Researcher: The target is the FAD-binding FR-type domain of nitrate reductase [NADPH] from Pichia angusta.

Target sequence: RKWHKITLAEKEVISSDSRIFKFDLEHSEQLSGLPTGKHLFLRLKDSSGKYVMRAYTPKSSNSLRGRLEILIKVYFPNREYPNGGIMTNLIENLQVGNQIEVKGPVGEFEYV

Starting binder: LSEEDLERLEELADAIEDLRDMREYLRRELKTPNAGLPEPEAALEHVESLIQSKSNEFAEVASR

Folding the sequences together gives this model.
């Protein structure tokens, strides 16, 4: 139940507002350890250094070693909500190579 | 209950504890500058759904 660093490796655009964000785990031999449909927590710092946290259900289509894939709907800024979605805009602005943190339930992120 | 069932109950209890902490975090976020934003509201609904699902599974396993 501790936070682990993951690195953005790829962003796959699915639609105008949906992305699959693909992260490398800390160790290349590490399994995600999550069956499809299990949740995890992500956290990032905002511009003031404060953590923003959310729960997501990862999409690991084939249990790839060392990879974590998450489908996320991005809530872009608009007239009613000029800042848009708090977490999803932070994630959308990540560059490949940037790191964020993940936490799963006990027993997650096991090595083979 | 089998040893496997007991291990599953522990996993579910730990998951529910973490989800309840996340729920409190999101409830606080929604009481302040982000009230009415669709993303934090959707995030809270997601966590509440996960708590319900895990609690239902806990009850099912505990009754074996």
């Amino acid at each position: 139940r501790k936070w682990h660093k993951i690195t953005l490796a790829e962003k796959e655009v699915i639609s105008s507002d949906s992305r699959i964000f693909k992260f490398d785990l800390e160790h290349s031999e590490q399994l995600s350890g999550l069956p499809t449909g299990k949740h995890l927590f992500l956290r990032l710092k905002d511009s003031s250094g404060k953590y923003v946290m959310r729960a997501y259900t990862p999409k690991s289509s084939n249990s790839l070693r060392g990879r974590l894939e998450i489908l996320i709907k991005v809530y872009f800024p608009n007239r009613e909500y000029p800042n848009g979605g708090i977490m999803t805009n932070l994630i959308e602005n990540l560059q490949v190579g940037n790191q964020i943190e993940v936490k799963g339930p006990v027993g997650e992120f096991e090595y083979v | 209950l089998s040893e496997e069932d007991l291990e599953r109950l522990e996993e579910l209890a730990d998951a529910i504890e973490d989800l309840r902490d996340m729920r409190e975090y999101l409830r606080r976020e929604l009481k302040t500058p982000n009230a009415g934003l669709p993303e934090p509201e959707a995030a809270l609904e997601h966590v509440e759904s996960l708590i319900q699902s895990k609690s239902n599974e806990f009850a099912e396993v505990a009754s074996r």

Modeller: All structures and binding effects here are computed predictions, not measurements.

Researcher: How does the binder's L9A variant stack up against the starting design?

Modeller: Far behind it in predicted binding, so L9 stays. This helix 1 leucine has no steady target contact, yet with alanine the binder cannot be placed reliably. The contacts don't explain that; perhaps leucine supports the binder's own fold.

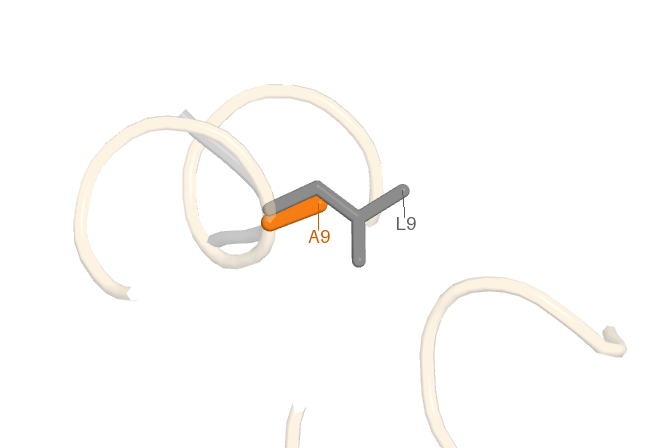
L9A, with the old binder laid onto the new pose, the old side chain gray and the new orange; target residues, otherwise blue, are too distant to be drawn. Throughout, dashed lines are the polar contacts of just the one model drawn; the text goes by what most predictions agree on, which may be fewer bonds.

Researcher: Assuming D18E/E24A/L37N were built, would it beat the starting design?

Modeller: Most likely, yes, and it becomes the best design so far. In helix 1, E18 keeps aspartate's contacts with target R1 and F41 and adds a salt bridge to K103, plausibly through longer reach. In the loop, N37 still lies against target Y81 but trades leucine's I86 contact for hydrogen bonds to Y81 and the G84 backbone. Position 24 has no steady contact either way. All three carry forward, with their separate contributions unknown.

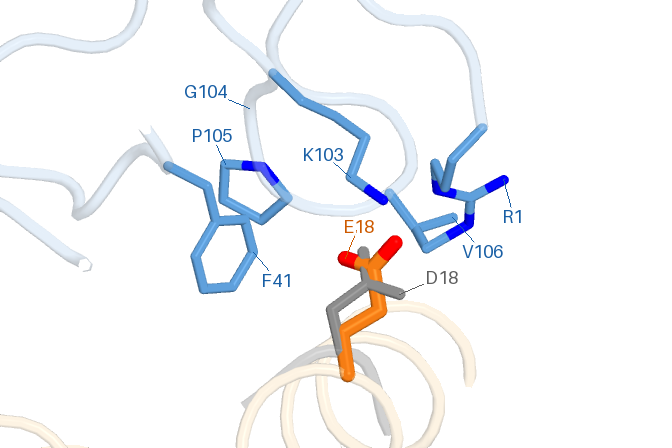
D18E, with target R1, F41, K103 and V106.

Researcher: After Y25F/E39I, how well does this binder bind?

Modeller: Probably far less well, with no dependable pose. Binder Y25 hydrogen-bonded to the target backbone at Y51 and M53. E39, in helix 2, formed a salt bridge with target R54 and hydrogen bonds to the I86 and M87 backbone. Both substitutions remove polar groups, so either could be responsible.

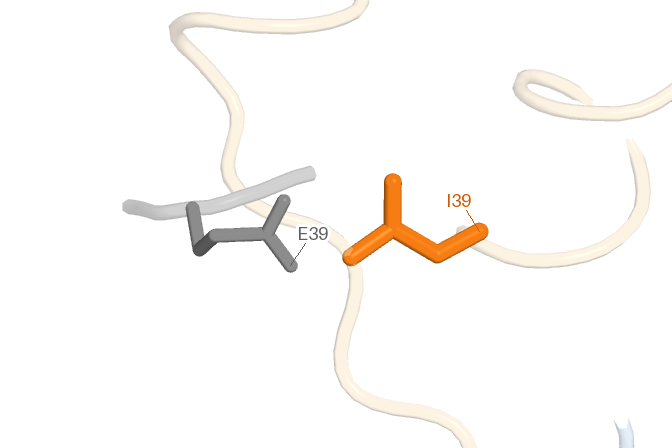
E39I, with the old binder laid onto the new pose and no target residue near enough to draw.

Researcher: If we make Y25A, do we lose affinity?

Modeller: No, predicted affinity is kept, though without a gain Y25 stays. Alanine gives up the contacts with target Y51 and M53, while contacts appear elsewhere, including binder A15 against target V106. The tyrosine seems dispensable, which casts suspicion on E39I in the previous round.

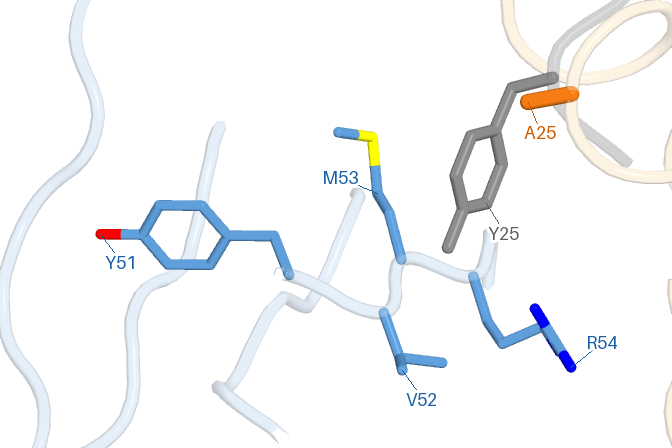
Y25A, with target Y51, V52, M53 and R54.

Researcher: How does Y25W/G36F compare with the best design so far?

Modeller: It is predicted to fall far behind, and its placement is uncertain. Binder G36, in the loop, hydrogen-bonded through its backbone to target Y81. Phenylalanine may disfavor a loop shape that glycine allows, but this round cannot separate that from the larger ring at 25.

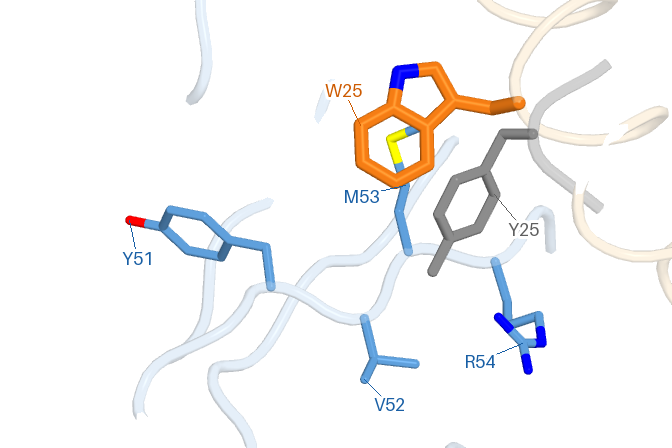
Y25W, with target Y51, V52, M53 and R54.

Researcher: If G36Y/E39L were built, would it bind better than the best design so far?

Modeller: Probably not; it would fall far short, and no clear binding arrangement emerges. It replaces the glycine beside target Y81 with a ring and removes the carboxylate paired with target R54. Leucine cannot supply that charge, though either substitution might account for the loss.

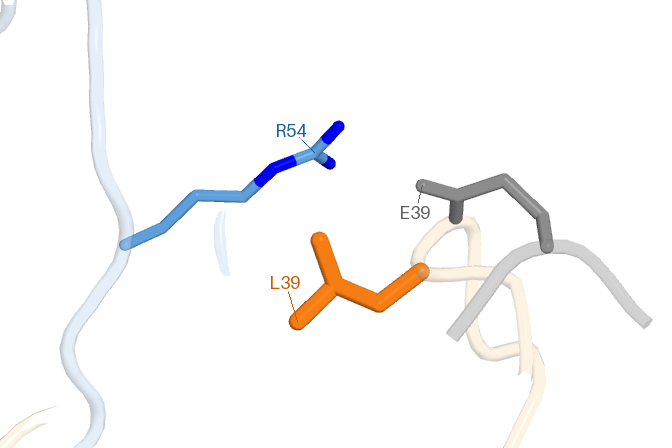
E39L near target R54, with the old binder laid onto the new pose.

Researcher: How well does the binder bind after Y25W/A35R/K54Q?

Modeller: Probably less well, so none of these is kept. W25 rests against target Y51, V52 and M53 but lacks tyrosine's hydrogen bonds. Loop position 35 goes from grazing target Y81 to bonding with it through the backbone, and position 54, in helix 2, from grazing target H39 to hydrogen-bonding with it. Binder H46 loses its bond to target T57. No single cause stands out, but W25 evidently permits a pose, making G36F the likelier problem in Y25W/G36F.

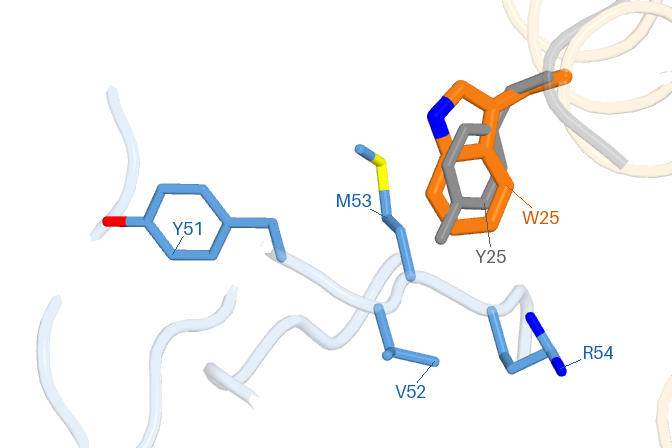
Y25W, beside target Y51, V52, M53 and R54.

Researcher: Does E39M/A43V cost us affinity?

Modeller: Yes, predicted affinity falls sharply, with no trustworthy pose. Binder A43, in helix 2, only brushed target R54, whereas E39 paired with its charge. Every hydrophobic replacement of E39 has fared badly, suggesting that the site needs the carboxylate, although each came with another substitution.

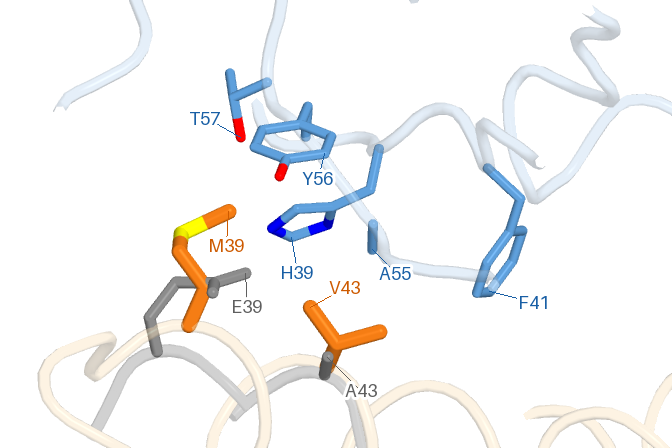
E39M/A43V, with the old binder laid onto the new pose, near target H39, F41, A55, Y56 and T57.

Researcher: Where does H46M stand against the best design so far?

Modeller: Roughly level in predicted binding, so H46 stays. This helix 2 histidine touches target A55 and hydrogen-bonds to T57; methionine lies along A55, Y56 and T57. Broader packing may offset the lost polar contacts, which include binder E18's salt bridge to target K103.

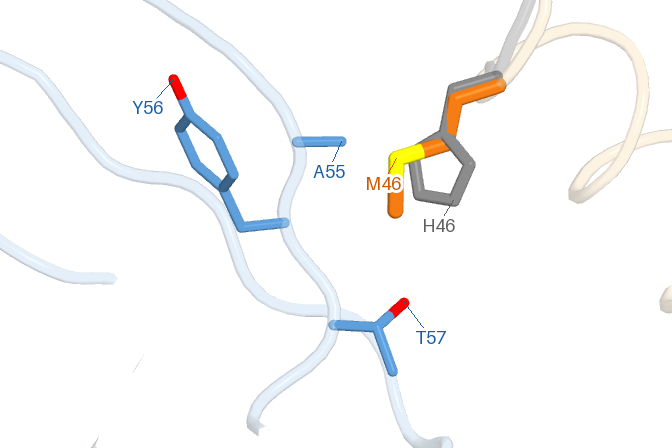
H46M, with target A55, Y56 and T57.

Researcher: Assuming A43N were built, would it beat the best design so far?

Modeller: Most likely, yes, and it carries forward. Where alanine hardly reached target R54, asparagine sits against it and hydrogen-bonds to the backbone of target A55. Binder P40 loses its packing against target I86. The gain plausibly comes from a short amide satisfying an exposed backbone group on the target's strand.

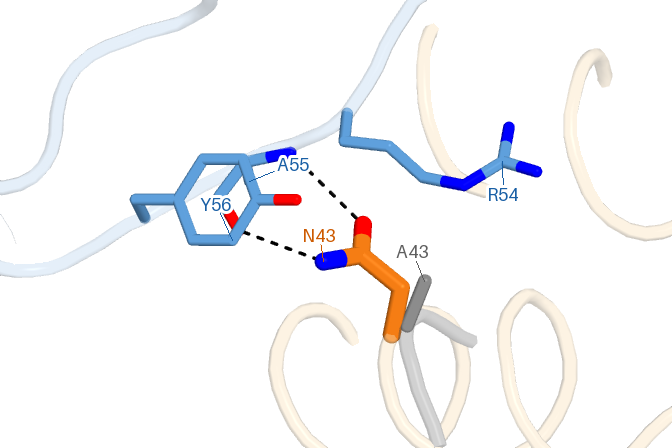
A43N, with target R54, A55 and Y56.

Researcher: After K54Y, how well does it bind?

Modeller: Probably about as well as before, so K54 remains. Tyrosine keeps lysine's contact with target H39 and adds a hydrogen bond. Among other shifts, binder E39 loses its bond to target I86 and its packing against M87, so gains and losses may cancel.

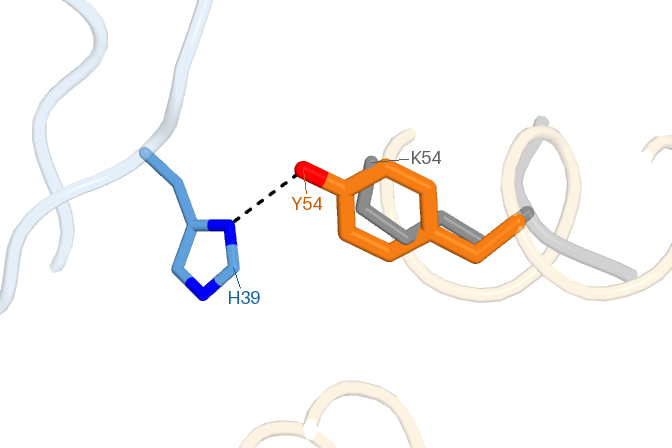
K54Y, with target H39.

Researcher: If we make D14E/M22L, do we lose affinity?

Modeller: No, we gain slightly in the prediction, and both helix 1 substitutions are kept. E14 reaches target V106, where D14 had no steady contact. L22 retains methionine's contacts with target F41, M53 and R54 and adds A55, a largely nonpolar patch suited to leucine. Binder R8 also exchanges a like-charge neighbor, target K38, for a salt bridge with target E108. Neither substitution can take sole credit.

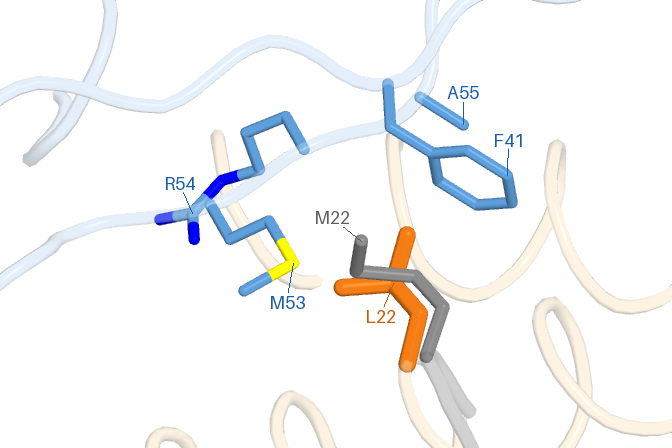
M22L, with target F41, M53, R54 and A55.

Researcher: How does L22M, keeping E14, stack up against the best design so far?

Modeller: Roughly level in modelled binding, so L22 stays. Methionine still covers target F41, M53 and R54 but loses A55, and binder R8 is again near target K38. Either hydrophobic residue seems acceptable, so leucine alone does not clearly explain the previous small gain.

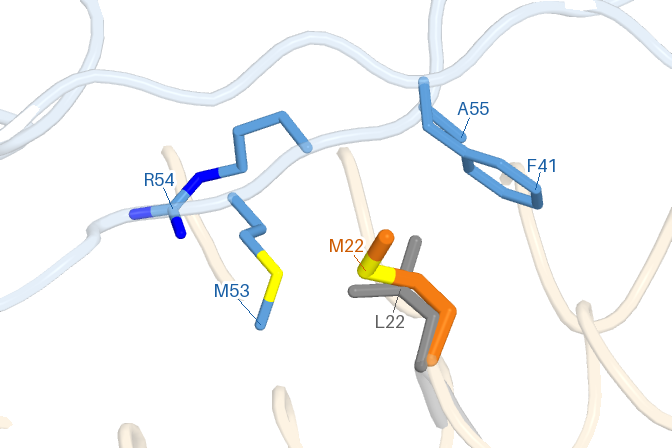
L22M, with target F41, M53, R54 and A55.

Researcher: Would P40Y, if built, beat the best design so far?

Modeller: Probably not; it would fall far short. Binder P40, near the start of helix 2, only skims target R54 and I86. Tyrosine presses against both and hydrogen-bonds to R54, but binder Y25 loses contacts with target Y51 and M53, and binder R8 its bridge to target E108. Similar losses were tolerated before, so the contacts explain little. Proline may help set the helix's geometry.

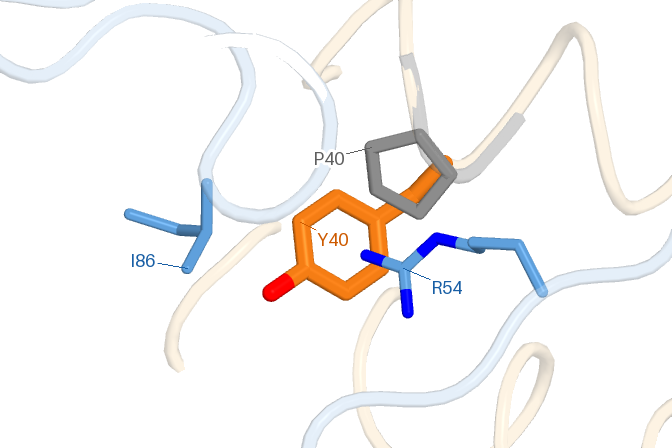
P40Y, with target R54 and I86.

Researcher: Which design is best overall?

Modeller: The one carrying D14E/D18E/M22L/E24A/L37N/A43N. It is predicted to bind far better than the start, with a confidently modelled interface.

Its sequence: LSEEDLERLEELAEAIEELRDLRAYLRRELKTPNAGNPEPEANLEHVESLIQSKSNEFAEVASR

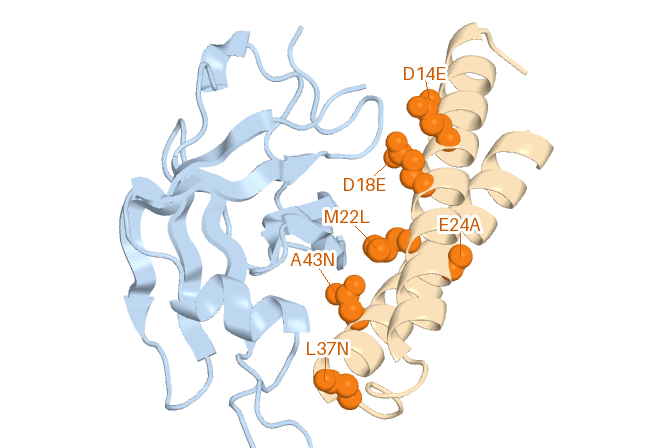
The whole final complex, with the target pale blue, the binder pale orange and side chains that differ from the start as orange spheres.

Researcher: What does this target want from a binder?

Modeller: The predictions favor hydrophobic packing flanked by well-placed polar groups. Leucine or methionine at binder 22 covers target F41 and M53, alongside binder L19. Glutamate at 39 engages target R54 and the I86 and M87 backbone, and asparagine at 43 bonds to the target's A55 backbone. Glutamate at 18, reaching target R1 and K103, and asparagine at 37, beside target Y81 and G84, are favored as part of a group.

Binder positions 25, 46 and 54 tolerate some change. The predictions argue against L9A and P40Y and, from combined substitutions only, against hydrophobic residues at 39 and aromatic rings at 36. Extra contacts alone do not ensure better predicted binding, and a residue with none can still matter.